Antibody Fv variants against a bacterial haloacid dehalogenase-like hydrolase

The target was a bacterial haloacid dehalogenase-like hydrolase, with this sequence: MRIGIDFDNTIVCYDEVFCDVAKRWKLVDQNYQGNKHQLRDAIWASSEGDLAWQRLQGKVYGEFMPNAKLFTGCKDFLIFCHAHPEIQVYIVSHKSEYGHYDEKRINLRDAARQWLSDNGLLKLIPAENIFFETTREEKIARIHALHCTHFIDDLIEVLGSPLFPPTVQRFLFQPQVSNERYDGIKQYSNWIEIKNEFFPHHTT

The starting Fv, numbered sequentially along each chain, was: VH: EVQLVESGGGLVQPGGSLRLSCAASGFTFSDSEISWVRQAPGKGLEWVASIDIGDDYTDYADSVKGRFTISADTSKNTAYLQMNSLRAEDTAVYYCARENIATALLALWGQGTLVTVSS VL: DIQMTQSPSSLSASVGDRVTITCRASQDIDKFLAWYQQKPGKAPKLLIYSAKKLQSGVPSRFSGSGSGTDFTLTISSLQPEDFATYYCQQLQMAPTTFGQGTKVEIK

Structure prediction before any mutation:
Amino acid sequence: MRIGIDFDNTIVCYDEVFCDVAKRWKLVDQNYQGNKHQLRDAIWASSEGDLAWQRLQGKVYGEFMPNAKLFTGCKDFLIFCHAHPEIQVYIVSHKSEYGHYDEKRINLRDAARQWLSDNGLLKLIPAENIFFETTREEKIARIHALHCTHFIDDLIEVLGSPLFPPTVQRFLFQPQVSNERYDGIKQYSNWIEIKNEFFPHHTT
Amino acid sequence: EVQLVESGGGLVQPGGSLRLSCAASGFTFSDSEISWVRQAPGKGLEWVASIDIGDDYTDYADSVKGRFTISADTSKNTAYLQMNSLRAEDTAVYYCARENIATALLALWGQGTLVTVSS
Amino acid sequence: DIQMTQSPSSLSASVGDRVTITCRASQDIDKFLAWYQQKPGKAPKLLIYSAKKLQSGVPSRFSGSGSGTDFTLTISSLQPEDFATYYCQQLQMAPTTFGQGTKVEIK
Repeated sequence: MRIGIDFDNTIVCYDEVFCDVAKRWKLVDQNYQGNKHQLRDAIWASSEGDLAWQRLQGKVYGEFMPNAKLFTGCKDFLIFCHAHPEIQVYIVSHKSEYGHYDEKRINLRDAARQWLSDNGLLKLIPAENIFFETTREEKIARIHALHCTHFIDDLIEVLGSPLFPPTVQRFLFQPQVSNERYDGIKQYSNWIEIKNEFFPHHTT
Repeated sequence: EVQLVESGGGLVQPGGSLRLSCAASGFTFSDSEISWVRQAPGKGLEWVASIDIGDDYTDYADSVKGRFTISADTSKNTAYLQMNSLRAEDTAVYYCARENIATALLALWGQGTLVTVSS
Repeated sequence: DIQMTQSPSSLSASVGDRVTITCRASQDIDKFLAWYQQKPGKAPKLLIYSAKKLQSGVPSRFSGSGSGTDFTLTISSLQPEDFATYYCQQLQMAPTTFGQGTKVEIK
């Protein structure tokens, strides 16, 4: 079993850090309640929104990366996989090297690797199994080249791509409740459901 | 009122030193990024240095690295540009400007202070 | 660093004229361009950001266009208070850089 997993918004939850920085920058009210997608739309509606959103993303994925959190249940899933040598886990992510107009020039891939280390995930997933690709097409090609049997991603644009390998089972991770359904793609809102789907005879 | 006021310009000989001040009022100074932008007589605008006051991160144009030091004193709401080993080509009006932290736009500028480096 | 090239370096125009100033970036800066107006003895004033968006309080006779590497500032009907020097600025990559300026003079 060869499981590929997306990084951003699949392993890492950015909702709190996006909101915290947006409040600090006064892009939204101090009482704002919303997820990343709702926040983007709120910022885009402002007169400076495009510029602010691009810079916010670069800062969140770089300078403020240490403040991002794991999705609940994700580490338990990875611990289970690590305990079973027949299971190989890979991280395959579309991630640029640098954020938009970051004066500190923080390498976003280095920030991601440091975050994985700080959260104890490099003990569970070897560094040689972690891939950051420049384009979405290169990400999909990597999934194929690794002979993944399963792939978990938060983006339908990746899983629904005509280039996506037909031999790979596709799992859409959507922590927000949605009525949208996609043919041939299984959908889950949390990592506990994913673990139960992948390992129905080993659940606790 | 929201404003920036520069001071400390003047006439100085080559190799000399000068310290410019940028006094801020009407906004939260400790959350700000302050830039110095200069304009030589009859010429365009050139970014010189910036400080993110919240974390003391500083950056400099290659033309001034090792000679100029940007700093801030939050108790006085003032940014400083210490200019050492001055050269004739450093002659300019020096503006301080506040960078919008979300957009990087320079929407707030001081009036400028003239530095003349001449023997 | 990204080099910004303005043209023309100066122009003469009459009140009521349509004025066009161009700015070219040495590499793709998407829409991350600002325009400034500077009058003699004064600090620059932000006019336009994100290539096309007017800063608050800027008259509607000012407009911006372009993306990528080629950008234009247009004054649709020049007014006496518009005689100034205009600068473009890129905000795609640090450090920020400015064009050399375009001086708009009365004919």

All structures and binding effects described here were computed, and would need experiments to confirm them.

The first variant changed VH aspartate 52 to glutamine and ranked far higher than the start. The starting Fv had no reliable pose, whereas this one docked with VH Gln52, in CDR-H2, at the fringe of target Lys59, Glu103 and Lys104. Removing a negative charge near Glu103 may have helped, though such faint contacts hardly explained the size of the gain. This variant became the reference.

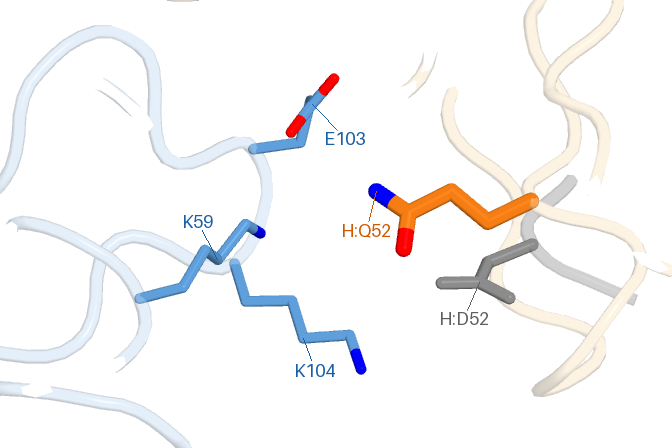
VH aspartate 52 to glutamine near target Lys59, Glu103 and Lys104, with the old side chain in gray, the new one in orange and target residues in blue. Only one of the repeated predictions is pictured each time, with dashes for its possible hydrogen bonds; the description keeps to bonds found in a majority of the models.

Swapping VH aspartate 55 to serine, VH leucine 105 to isoleucine and VL serine 50 to alanine produced a large predicted loss. In the reference, VH Asp55 formed a salt bridge with target Lys104, despite lying near the like-charged Glu63. VH Leu105 rested against target Leu51, which VL Ser50 only grazed. The variant had no dependable pose. Losing the salt bridge or reshaping the contact with Leu51 could each have contributed, and the reference stayed.

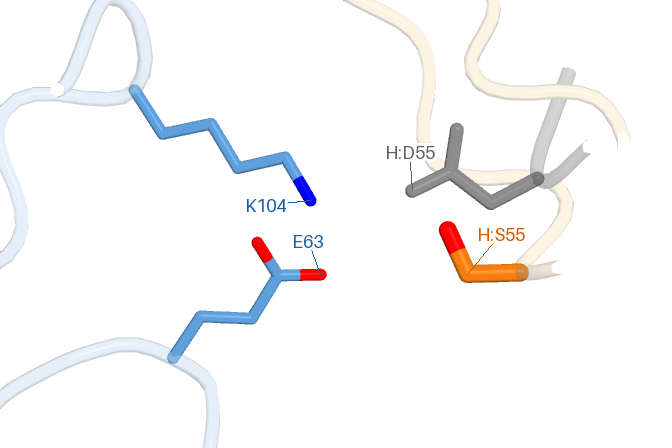
VH aspartate 55 to serine, with target Glu63 and Lys104.

With VL phenylalanine 32 to tyrosine and VL threonine 96 to isoleucine, predicted affinity was essentially unchanged. VL Tyr32, in CDR-L1, kept the phenylalanine's packing against target Leu51 and His100 but not Gln54. VL Ile96 only brushed target Tyr101, where threonine had packed, and VL Leu91 also lost its contact with that ring. The ranking did not reflect these thinner contacts, and neither swap was carried forward.

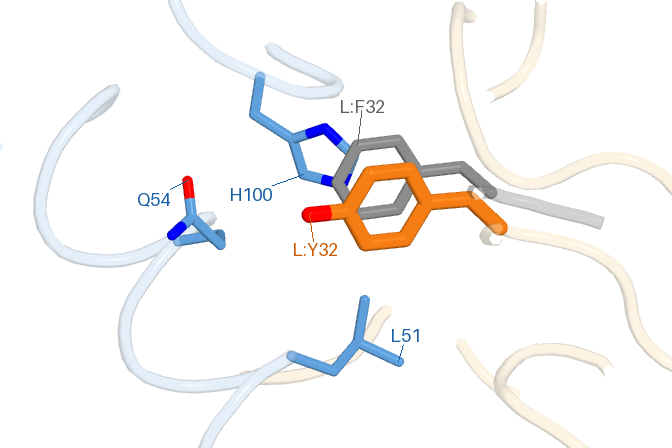
VL phenylalanine 32 to tyrosine, with target Leu51, Gln54 and His100.

The next variant combined VH glutamate 33 to tyrosine, VH asparagine 100 to glutamate and VL lysine 53 to tyrosine, and it ranked far lower. VH Glu33 had paired with target Arg55 while sitting near Glu103, VH Asn100 had made a backbone hydrogen bond to Arg55, and VL Lys53 had lain at the edge of target Ser47 and Asp50. No credible pose remained. Replacing two charged residues with bulky rings, while adding an acid in CDR-H3, may have upset both fit and charge balance. All three swaps were dropped.

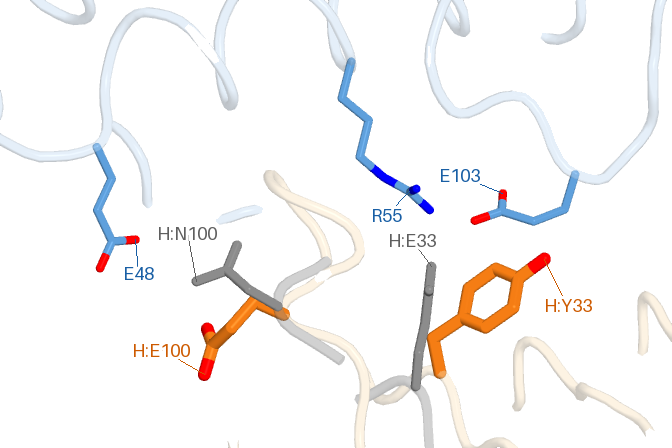
VH glutamate 33 to tyrosine and VH asparagine 100 to glutamate, with target Glu48, Arg55 and Glu103.

Pairing VH alanine 104 to leucine with VL phenylalanine 32 to tyrosine gave a predicted gain. VH Leu104, in CDR-H3, kept alanine's contacts with target Arg55 and Tyr101 and extended to Glu103. VL Tyr32 now packed against target Leu51 and Tyr101, leaving His100, and hydrogen-bonded to Gln54. Nearby, VH Thr103 gained a backbone hydrogen bond to target Tyr101, VH Leu105 reached Glu48, and VH Asp31 met Lys26. VH Glu33 lost its salt bridge to Arg55, but the like-charge approaches of VH Glu33 and Asp55 to the target also disappeared.

Fuller packing around Tyr101 plausibly helped. The tyrosine had brought no gain alongside a different swap, which hinted at a role for the leucine, but neither was tested alone. Both entered the reference.

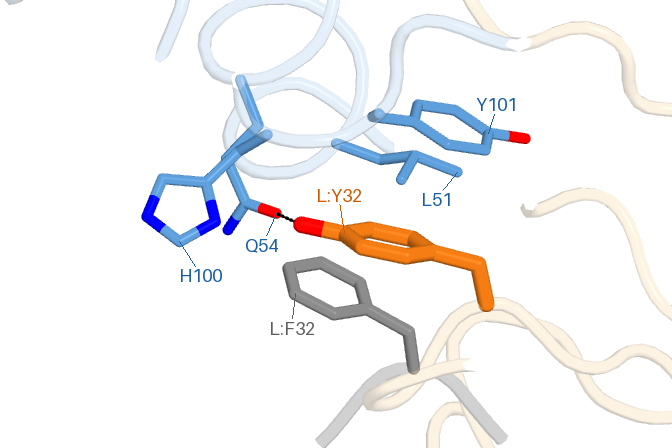
VL phenylalanine 32 to tyrosine, with target Leu51, Gln54, His100 and Tyr101.

After VL lysine 31 to glutamate and VL alanine 94 to arginine, predicted affinity fell sharply. VL Lys31 had formed a salt bridge with target Asp50, and VL Ala94 had sat against target Glu103, joined to it by a hydrogen bond between backbones. The variant could not be placed with confidence. Glutamate would probably repel Asp50, and arginine, though opposite in charge to Glu103, may have been too large for so close an approach. The reference was retained.

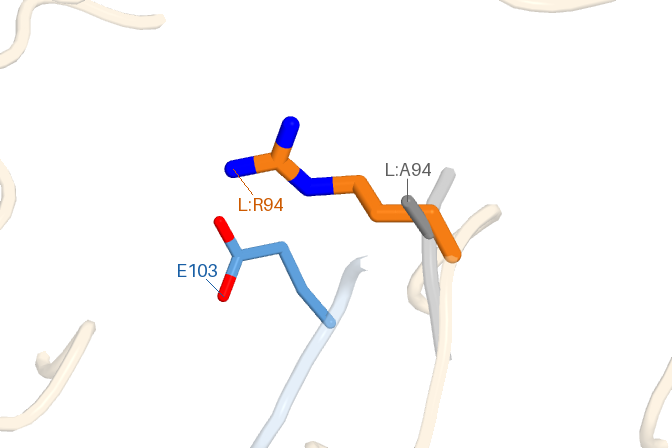
VL alanine 94 to arginine, with target Glu103.

Changing VH threonine 103 to valine, VH leucine 104 to lysine and VH leucine 105 to isoleucine was expected to reduce affinity greatly. VH Val103 and Lys104 preserved their predecessors' contacts, but VH Ile105 no longer held target Glu48 or Leu51, and VL Leu91 came away from Tyr101. New hydrogen bonds from VL Lys31 to target Gln54 and VL Tyr49 to Glu48 evidently did not compensate. Isoleucine's branching close to the backbone and lysine's charge beside target Arg55 were both plausible liabilities. None of the swaps was kept.

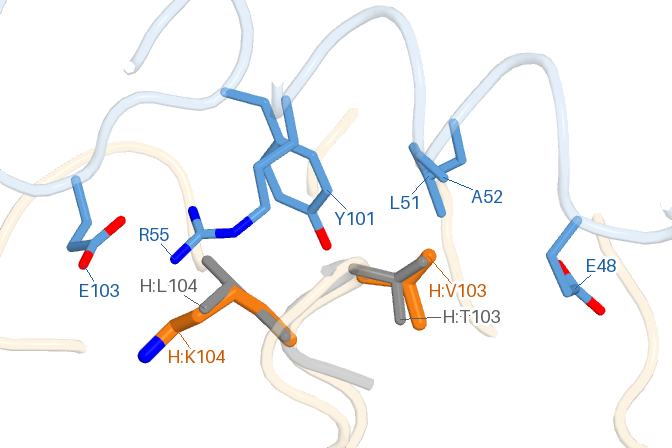
VH threonine 103 to valine and VH leucine 104 to lysine, with target Glu48, Leu51, Ala52, Arg55, Tyr101 and Glu103.

A variant carrying VH aspartate 31 to threonine, VH alanine 102 to serine and VL tyrosine 32 to asparagine ranked well below the reference, by a large margin. VH Asp31 had been salt-bridged to target Lys26, VH Ala102 had nestled against Trp25 and Leu27, and VL Tyr32 had engaged Leu51, Gln54 and Tyr101. The swaps removed a charge, put a hydroxyl on a nonpolar patch and took away a ring. Any of these might explain why no convincing pose emerged, and all were discarded.

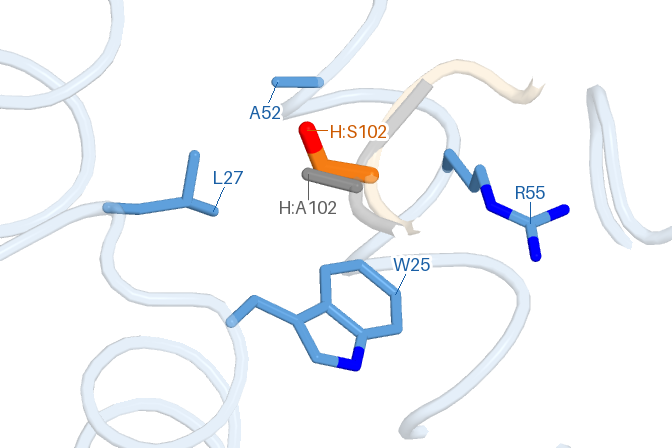
VH alanine 102 to serine, with target Trp25, Leu27, Ala52 and Arg55.

With VH leucine 106 to methionine, VL glutamine 55 to lysine and VL glutamine 92 to serine, predicted affinity rose. VL Lys55, in CDR-L2, formed a salt bridge with target Glu48, which glutamine had only skimmed. VL Ser92 remained marginal to target Asp102, Glu103 and Arg105 and no longer brushed Tyr101, while neither residue at VH 106 made a lasting target contact. The new charge pair was the likeliest explanation, although it was not isolated. All three swaps joined the reference.

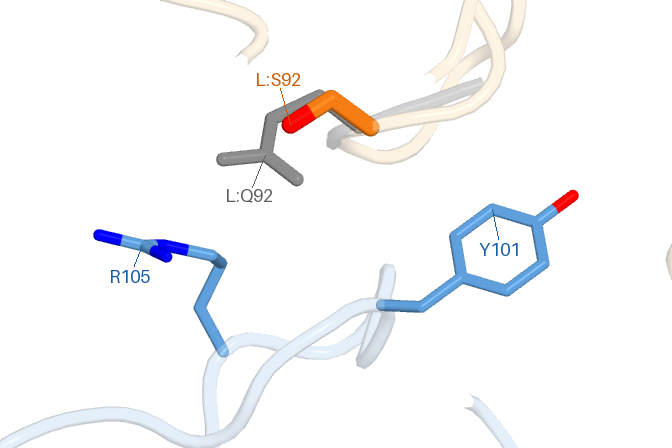
VL glutamine 92 to serine, with target Tyr101 and Arg105.

Swapping VH aspartate 31 to tyrosine and VL leucine 91 to alanine brought a large predicted loss. The aspartate had paired with target Lys26 and the leucine had supported target Tyr101. Tyrosine could not supply the charge, and alanine was probably too short to reach the ring. The model gave no reliable pose, and the reference stood.

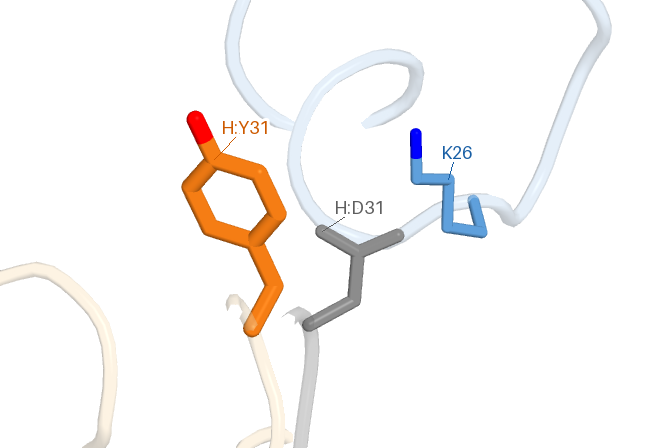
VH aspartate 31 to tyrosine near target Lys26, with the variant laid onto the earlier design's pose.

The combination of VH leucine 105 to isoleucine and VL tyrosine 49 to lysine ranked lower. VH Ile105 kept target Leu51 but lost Glu48. At the framework position, VL Lys49 packed against Glu48 as tyrosine had and added a salt bridge. However, the bridges from VL Lys55 to Glu48 and VH Asp31 to target Lys26 were lost. The new lysine seemed to displace an existing partner of Glu48, so the extra charge added little. Neither swap was adopted.

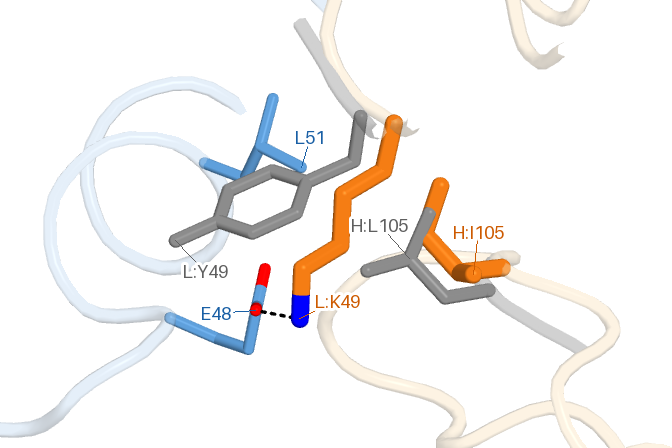
VL tyrosine 49 to lysine and VH leucine 105 to isoleucine, with target Glu48 and Leu51.

Predicted affinity fell steeply with VH leucine 104 to glycine, VL serine 92 to asparagine and VL methionine 93 to leucine. VH Leu104 had packed among target Arg55, Tyr101 and Glu103, VL Met93 had leaned on Arg105, and VL Ser92 had been peripheral. The variant had no trustworthy pose. Glycine could have left a cavity and loosened CDR-H3, though the VL swaps may have shared the cost. The reference was unchanged.

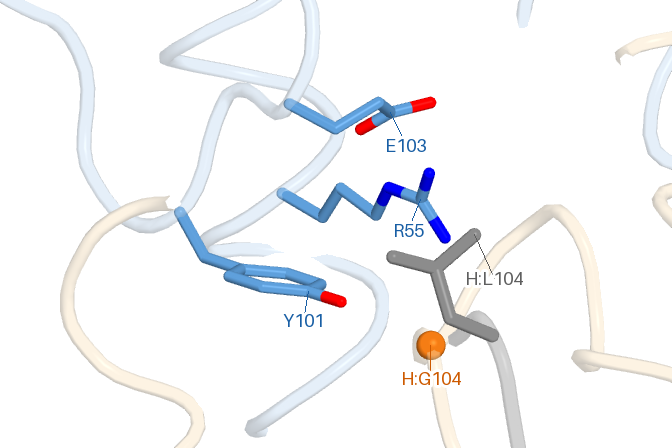
VH leucine 104 to glycine, with target Arg55, Tyr101 and Glu103.

Another variant changed VH aspartate 31 to proline, VH alanine 102 to threonine and VL tyrosine 32 to glutamine, and was expected to reduce affinity substantially. VH Pro31 touched target Trp25 and Lys26 without the salt bridge, while VH Thr102 still met Trp25 and Leu27. VL Gln32 gave up Leu51 and Gln54, packing on His100 and Tyr101 and hydrogen-bonding to the latter's backbone. VL Asp30 and Ser50 gained hydrogen bonds to target His100 and Tyr101 respectively, but VH Thr103 and Leu104 lost Tyr101, and VH Leu105 lost Glu48. The added polar contacts apparently could not replace the CDR-H3 contacts and the charge pair, and the swaps were set aside.

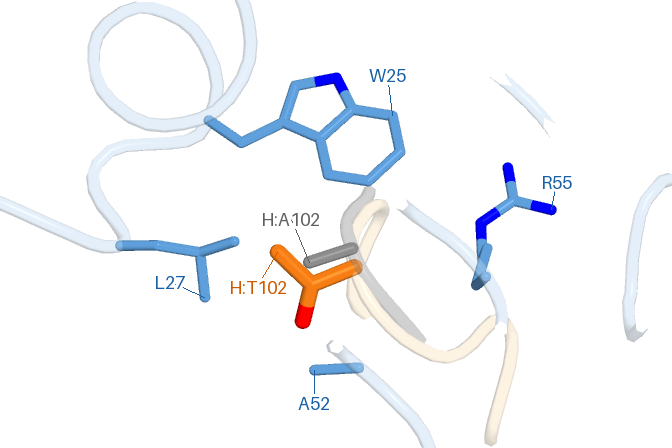
VH alanine 102 to threonine, with target Trp25, Leu27, Ala52 and Arg55.

Changing VH serine 32 to alanine and VH isoleucine 101 to leucine left the ranking about level. Neither residue at VH 32 engaged the target steadily. VH Leu101 reproduced isoleucine's packing on target Trp25 and its backbone hydrogen bond to Arg55, suggesting that either aliphatic shape fitted. The reference stayed.

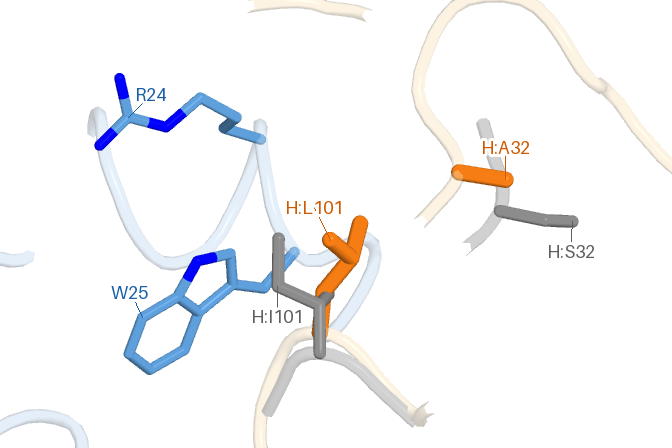
VH isoleucine 101 to leucine and VH serine 32 to alanine, with target Arg24 and Trp25.

The best design overall carried VH Gln52, Leu104 and Met106 with VL Tyr32, Lys55 and Ser92. It ranked far higher than the start and had a confidently predicted interface.

Its sequence was: VH: EVQLVESGGGLVQPGGSLRLSCAASGFTFSDSEISWVRQAPGKGLEWVASIQIGDDYTDYADSVKGRFTISADTSKNTAYLQMNSLRAEDTAVYYCARENIATLLMALWGQGTLVTVSS VL: DIQMTQSPSSLSASVGDRVTITCRASQDIDKYLAWYQQKPGKAPKLLIYSAKKLKSGVPSRFSGSGSGTDFTLTISSLQPEDFATYYCQQLSMAPTTFGQGTKVEIK

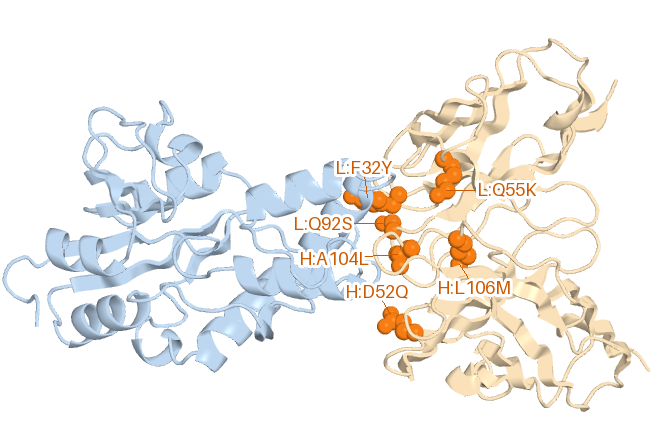
The final complex, with the target in pale blue, the Fv in pale orange and side chains that differ from the start as orange spheres.

The predictions favored a largely nonpolar CDR-H3 at the center of the interface. That meant isoleucine or leucine at VH 101 and a small alanine at VH 102 against target Trp25, threonine at VH 103 against Leu51 and Ala52, and leucines at VH 104 and 105 against Arg55, Tyr101, Glu48 and Leu51. VL Tyr32 and Leu91 completed the packing around Tyr101, with VL Met93 on Arg105 and a compact VL Ala94 beside Glu103. Around this core they favored complementary charges: VH Asp31 for target Lys26, VL Lys31 and Lys53 for Asp50, and VL Lys55 for Glu48, next to VL Tyr49. Glutamine was preferred to aspartate at VH 52, the only swap tested alone.

The predictions disfavored variants that removed or reversed those charges, crowded a second lysine onto Glu48, or replaced VL Tyr32 with a smaller amide. The same held for a hydroxyl at VH 102, glycine or lysine at VH 104, isoleucine at VH 105, alanine at VL 91 and arginine at VL 94. Because these swaps came in combinations, each remained a caution whose individual cost was unknown.